Biochemist: The target is a DUF2267 domain-containing protein from Alphaproteobacteria: MASTGLDVWDKTIQTTNAWLMDVMEETGADRRLAWHALGAVLRTMRDRIPAELAAHLGAQLPLLVRGAFYDQHRPSRRPEDYRSLGEFQERVAAQMRDAKPVDTRLAILGVFQTLERHVEPGQLDKVVDALPFEVRALWPSRADGDRETARGEATRGV

The starting nanobody is: QWQLVESGGGLVQAGGSLRLSCTASGFSLGSLASGWYRQTAGNEREWVAFIIVGGETYYADSVKGRFTISRDNAKNTVYLQMNSLKPEDTAVYYCATAILIDRLLGTYWGQGTPVTVSS

The two are predicted to dock like this:
């Protein structure tokens, strides 16, 4: 039998768990916090980018993650117009139900790194380019060397 | 303390309809995904339909156009409307929900409700 014979339900459970493990690894968050962070960051991005880019991003998400991404979505609404990192962080924090992270910025970075690992790079670049400048600067592939570890480990994308 | 209770199964003539219900207590169905599986004797459970948190629905090819899944978050209940039933639909139907438990995302199962479609 090919691999496990997983149906669409089992496959989305498995792939969603892989995404959750990546967020947990990057942030130190527990699984509940990782799930809430993933949803909050994705919905905050969804509300800022053009609808066609949101649809393309959504098509690359595991089905359960896509469900969180589209939760309470109003397709006819115009994009939000936030521009600062602080505004992005506030919107993420407001969408974190009862599981606020210790550090909202770390949660955002963990989700961004998870997206870079799993989403097709060309499509992700288009999504990132549609985000405000200060938010784009947080993306691991877009960050300057100041964001790297104090030990000066290799910079990704050099 | 967590329960999924299925209801609405029974005996029905071919061409008939049934509506299955699955009500959760102790946790919310609306946070992730819920669905239905079915199992005939001697076979593995097979996926029938599910609905995710955003409201999108998915169906096995064998039931498309005949079955409709829906969810009422206020009643914490997921439904399976089964129309144009065939003898091949005879099975035990299980409610399933995706839930975050002690480890990672897992599937929580109901106890099943039998459906018999007579020819």
């Amino acid at each position: 039998m090919a691999s496990t014979g997983l149906d669409v339900w089992d496959k989305t459970i498995q792939t969603t768990n892989a995404w959750l493990m990546d967020v947990m690894e990057e942030t130190g968050a527990d699984r509940r916090l990782a799930w809430h962070a993933l949803g909050a960051v994705l919905r905050t991005m969804r509300d800022r980018i053009p609808a066609e880019l949101a649809a393309h991003l959504g098509a690359q998400l595991p089905l359960l993650v896509r469900g969180a991404f589209y939760d309470q979505h109003r397709p006819s609404r115009r994009p939000e117009d936030y521009r600062s990192l602080g505004e992005f962080q506030e919107r993420v924090a407001a969408q974190m139900r009862d599981a606020k992270p210790v550090d909202t910025r770390l949660a955002i970075l963990g989700v961004f790194q998870t997206l870079e690992r799993h989403v097709e790079p060309g499509q992700l670049d288009k999504v990132v380019d549609a985000l405000p400048f200060e938010v784009r600067a947080l993306w691991p592939s877009r960050a300057d060397g100041d964001r790297e570890t104090a030990r000066g480990e290799a910079t990704r994308g050099v | 303390q967590w329960q999924l209770v299925e209801s609405g199964g029974g005996l029905v003539q071919a061409g008939g309809s049934l509506r299955l219900s699955c009500t959760a207590s102790g946790f919310s169905l609306g946070s992730l995904a819920s669905g239905w599986y079915r199992q005939t004797a001697g076979n593995e459970r097979e996926w029938v339909a599910f609905i995710i948190v955003g409201g999108e629905t998915y169906y096995a090819d064998s039931v498309k156009g005949r079955f409709t899944i829906s969810r009422d978050n206020a009643k914490n209940t997921v439904y399976l409307q089964m129309n144009s039933l065939k003898p091949e639909d005879t099975a035990v139907y299980y409610c399933a929900t995706a839930i975050l438990i002690d480890r990672l995302l897992g599937t929580y199962w109901g106890q099943g409700t039998p459906v018999t479609v007579s020819s």

Structural biologist: Every structure and binding outcome discussed here is computed, not measured.

Biochemist: Numbering sequentially along each chain, what does the binder mutation Val53Phe do?

Structural biologist: Val53, in CDR2, rests against target Gly67 and Ala68. The candidate comes out behind the starting design, our reference, in the prediction. Phenylalanine keeps both contacts and reaches target Asp71, perhaps a poor partner for a nonpolar ring.

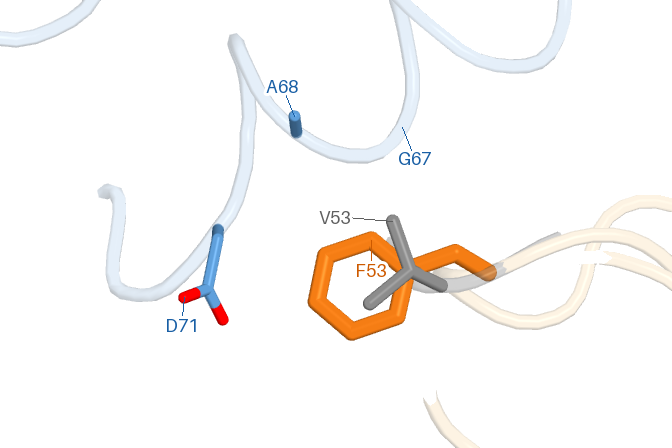
Val53Phe beside target Gly67, Ala68 and Asp71, with the old side chain gray, the new one orange and target residues blue. Each close-up shows one of several predicted models, with close polar atoms joined by dashes; the description keeps to bonds found in a majority of the models.

Biochemist: What about Ile52Phe with Ala98Trp?

Structural biologist: Ile52 in CDR2 contacts target Leu64 and Gly67, and Ala98 in CDR3 lies against target Trp9. The pair is predicted to weaken binding greatly. No reliable placement of the binder emerges, so its new contacts are unknown.

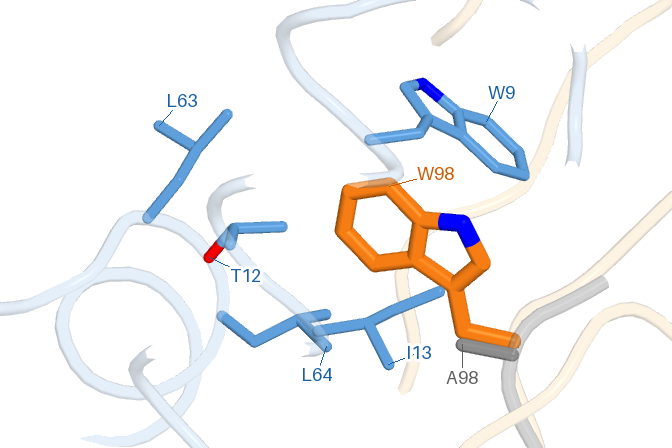
Ala98Trp among target Trp9, Thr12, Ile13, Leu63 and Leu64.

Biochemist: And Glu56Gln with Ala98Tyr?

Structural biologist: Glu56 in CDR2 only grazes target Arg66, while Ala98 meets target Trp9. This candidate is far inferior by the score, again without a trustworthy binding geometry. Suspicion falls on the shared feature, a large ring at position 98.

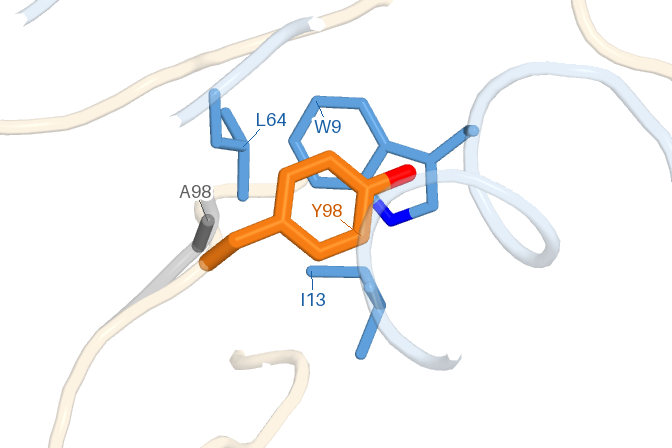
Ala98Tyr laid onto the reference pose, near target Trp9, Ile13 and Leu64.

Biochemist: How does Gly54Ile fare?

Structural biologist: Gly54 in CDR2 makes a backbone-to-backbone hydrogen bond with target Gly67. Predicted binding is about unchanged, so the reference stays. Isoleucine trades that bond for packing against target Gly67 and Tyr70. Binder Tyr58 gains a hydrogen bond to target Arg66 while binder Asp102 loses one to target Arg31, so the changes may cancel.

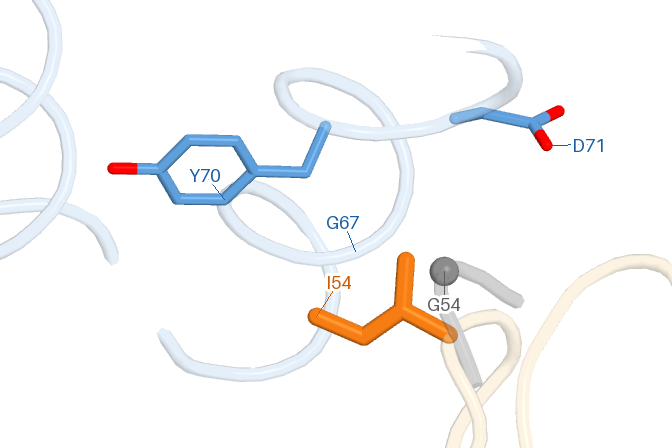
Gly54Ile beside target Gly67, Tyr70 and Asp71.

Biochemist: What happens with Phe50Trp and Ala98Phe?

Structural biologist: Phe50 in CDR2 covers target Val8 and Trp9, the latter shared with Ala98. The candidate comes out far behind in the prediction. Its placement is uncertain, but crowding around that tryptophan is a plausible cause.

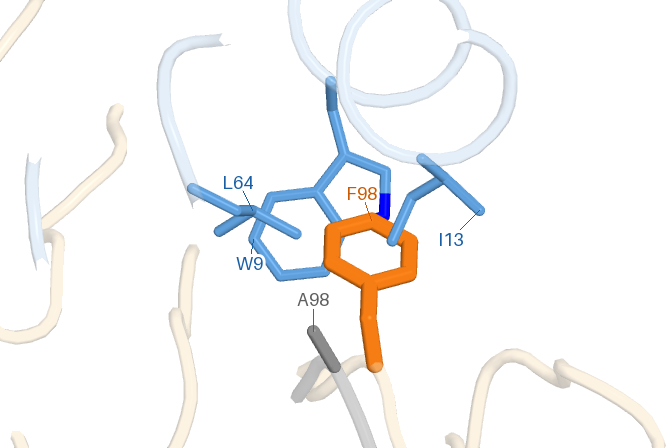
Ala98Phe laid onto the reference pose, near target Trp9, Ile13 and Leu64.

Biochemist: And Ala98Trp with Gly106Leu?

Structural biologist: Ala98 touches target Trp9, whereas Gly106 in CDR3 has no consistent target partner. These mutations are predicted to diminish binding sharply, leaving no dependable pose. Every candidate with an aromatic residue at 98 behaves this way, which suggests a tight space, though none changes that position alone.

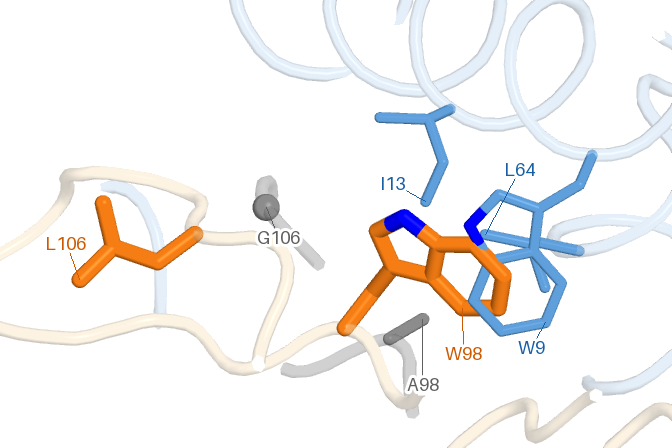
Ala98Trp and Gly106Leu laid onto the reference pose, near target Trp9, Ile13 and Leu64.

Biochemist: What does Leu100Phe do?

Structural biologist: Leu100 in CDR3 leans on target Arg32. The mutation is predicted to strengthen binding, and this candidate becomes the reference. Phe100 reaches target Leu20, Arg31, Arg32 and Trp35, and binder Ala96 now meets target Trp9. The broad ring probably fits better among the nonpolar groups and arginine stems.

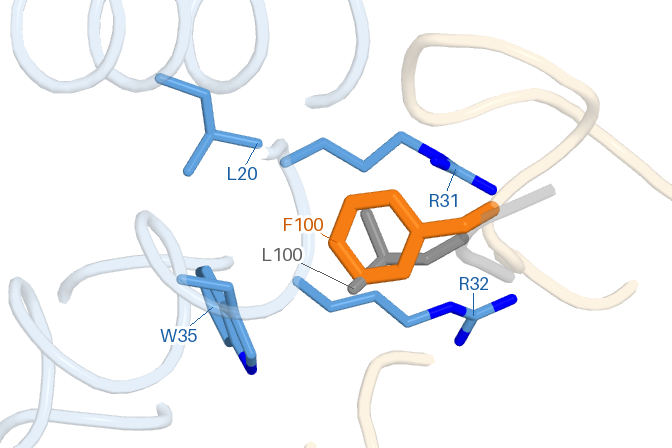
Leu100Phe among target Leu20, Arg31, Arg32 and Trp35.

Biochemist: How about Val53Arg with Arg103Asp?

Structural biologist: In this reference, Val53 contacts target Gly67, Ala68 and Asp71, and Arg103 in CDR3 brushes target Arg31. The candidate is superior by the score, so both mutations carry forward. Arg53 keeps those contacts and forms a salt bridge with target Asp71. Asp103 lies against target Arg31 and hydrogen-bonds to the target backbone there and at Arg32, while binder Asp102 loses its bond.

Better charge pairing may explain the gain, although Arg53 sits near target Arg43 and Asp103 near target Asp30, both like charges. Neither mutation can take the credit alone.

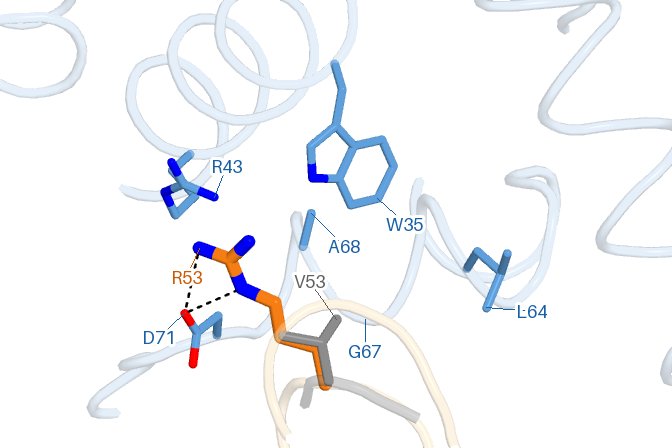
Val53Arg with target Arg43, Gly67, Ala68 and Asp71.

Biochemist: What about Ser31Glu and Gly54Asn?

Structural biologist: Binder Ser31, in CDR1, skims target Trp35, and Gly54 now only grazes target Gly67 and Asp71. Together the mutations are predicted to boost binding, and both join the reference. Asn54 settles against target Gly67 and Tyr70, and binder Ile52 gains contact with target Arg66. Glu31 merely brushes target Trp35 and His36. The added packing may help, but the two effects are not separated.

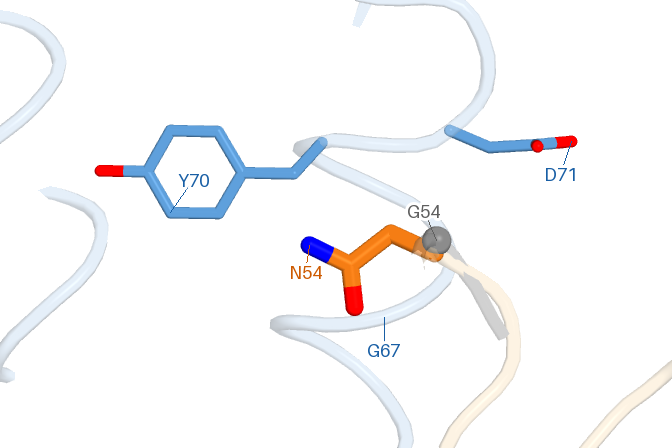
Gly54Asn beside target Gly67, Tyr70 and Asp71.

Biochemist: And Asn54Lys?

Structural biologist: Asn54 sits against target Gly67 and Tyr70. Replacing it puts the candidate far behind in the prediction. Lysine keeps only the tyrosine contact, and binder Ile52 and Glu56 both lose target Arg66. Since isoleucine is tolerated here in an earlier background, lysine's length or positive charge, next to binder Arg53, is a likelier cause than simply having a sizeable side chain.

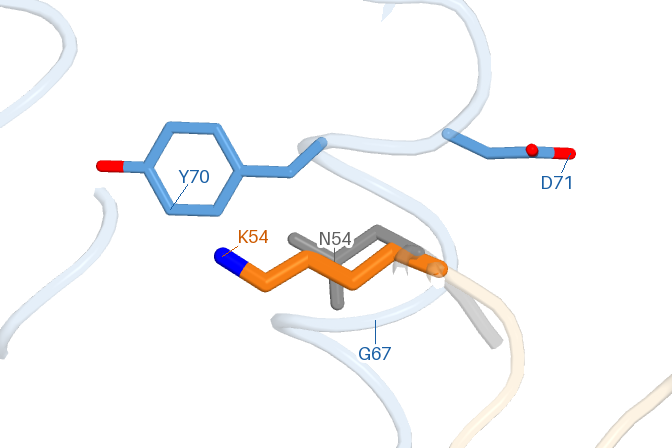
Asn54Lys beside target Gly67, Tyr70 and Asp71.

Biochemist: What does Ser34Thr change?

Structural biologist: Ser34 in CDR1 makes only glancing contact with target Trp9. The candidate is about level by the score and is not kept. Threonine is just as marginal, so its extra methyl apparently adds little.

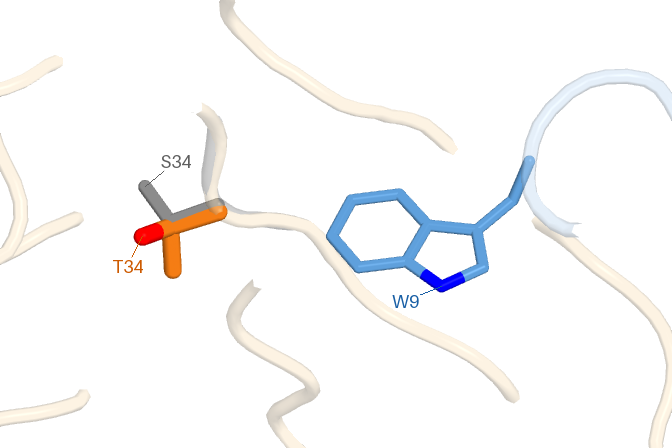
Ser34Thr near target Trp9.

Biochemist: How do Ala33Glu and Leu105Tyr fare?

Structural biologist: Ala33 in CDR1 rests on target Trp9. Leu105 in CDR3 contacts target Thr16, and its backbone hydrogen-bonds to target Asn17. The pair is predicted to weaken binding severely. Tyr105 keeps those interactions and adds target Trp35 and Leu64, but Glu33 shifts from target Trp9 to Leu64, and binder Leu32 loses target Trp35. A charge in nonpolar surroundings could be costly, or the tyrosine could displace its neighbors.

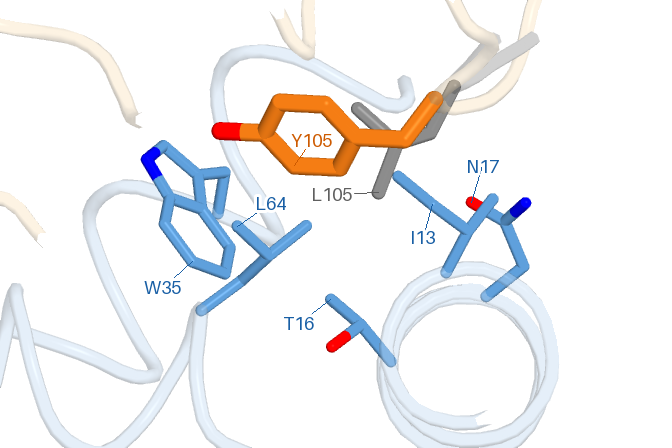
Leu105Tyr among target Ile13, Thr16, Asn17, Trp35 and Leu64.

Biochemist: What about Leu32Tyr with Arg53Ser?

Structural biologist: Binder Leu32, in CDR1, touches target Trp35, while Arg53 contacts target Gly67 and Ala68 and pairs with Asp71. By the score, this candidate is inferior. Tyr32 still meets the tryptophan, and Ser53 hydrogen-bonds to the target backbone at Gly67 and Ala68. Losing the salt bridge may outweigh those bonds, though the tyrosine could contribute.

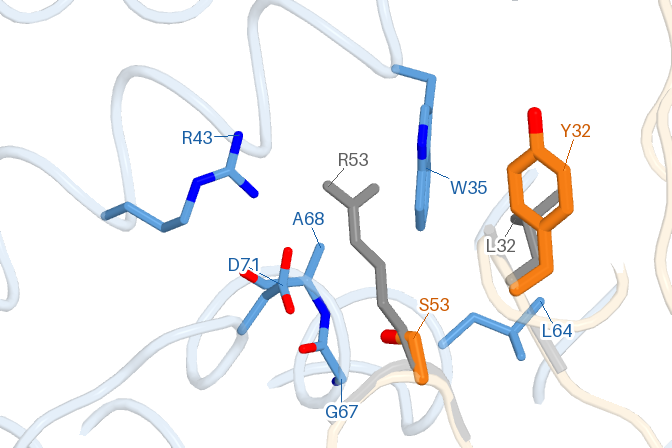
Arg53Ser and Leu32Tyr with target Trp35, Gly67, Ala68 and Asp71.

Biochemist: And Leu32Val?

Structural biologist: Binder Leu32 lies against target Trp35. The prediction is roughly a tie, so leucine stays. Valine touches target Trp35 and Leu64, while binder Ile52 and Glu56 lose target Arg66. Gains and losses seem to balance.

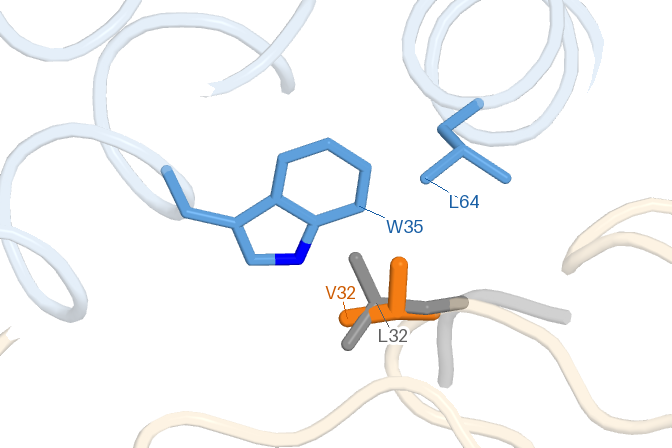
Leu32Val beside target Trp35 and Leu64.

Biochemist: What does Ala33Ile do?

Structural biologist: Ala33 contacts target Trp9. Predicted binding hardly changes, and the reference stands. Isoleucine keeps that contact and adds target Leu64, but binder Ala98 loses target Trp9, and binder Ile52 and Glu56 lose target Arg66. Extra nonpolar bulk appears to fit without a net benefit.

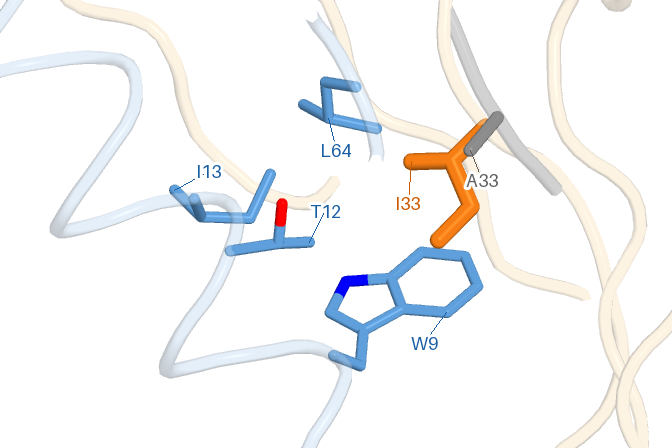
Ala33Ile among target Trp9, Thr12, Ile13 and Leu64.

Biochemist: Which candidate ranks highest overall?

Structural biologist: The one carrying Ser31Glu, Val53Arg, Gly54Asn, Leu100Phe and Arg103Asp. It comes out far ahead of the start in the prediction, with a confidently modelled interface: QWQLVESGGGLVQAGGSLRLSCTASGFSLGELASGWYRQTAGNEREWVAFIIRNGETYYADSVKGRFTISRDNAKNTVYLQMNSLKPEDTAVYYCATAIFIDDLLGTYWGQGTPVTVSS

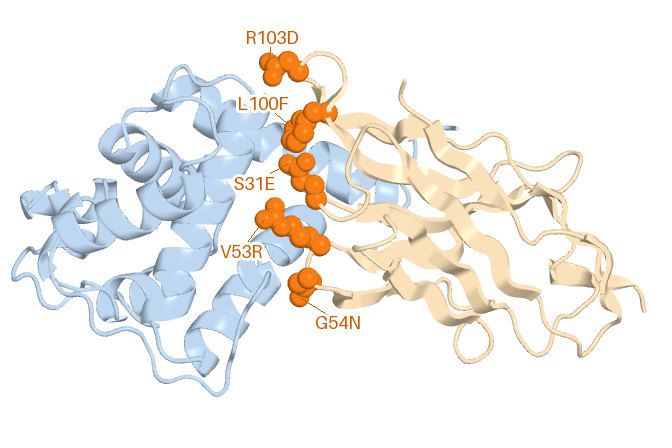
The whole final complex, with the target pale blue, the binder pale orange and side chains that differ from the start as orange spheres.

Biochemist: So what does this target want from a binder?

Structural biologist: The predictions favor a snug enclosure of target Val8 and Trp9, built from the binder's aromatic Tyr37, Trp47 and Phe50 and its small Ala33, Ala98 and Thr107. They favor phenylalanine at binder position 100, reaching target Leu20 and Trp35, the only gain traced to a single mutation.

Polar contacts are favored around these: binder Arg53 paired with target Asp71, binder Asp103 against target Arg31, and binder Asn54 against target Gly67 and Tyr70, although each arrives with a second mutation. Binder positions 32 and 33 tolerate the aliphatic substitutions tried.

The predictions disfavor phenylalanine at binder position 53 and lysine at 54. On the evidence of paired mutations, they also argue against aromatic rings at 98 and against combining glutamate at 33 with tyrosine at 105.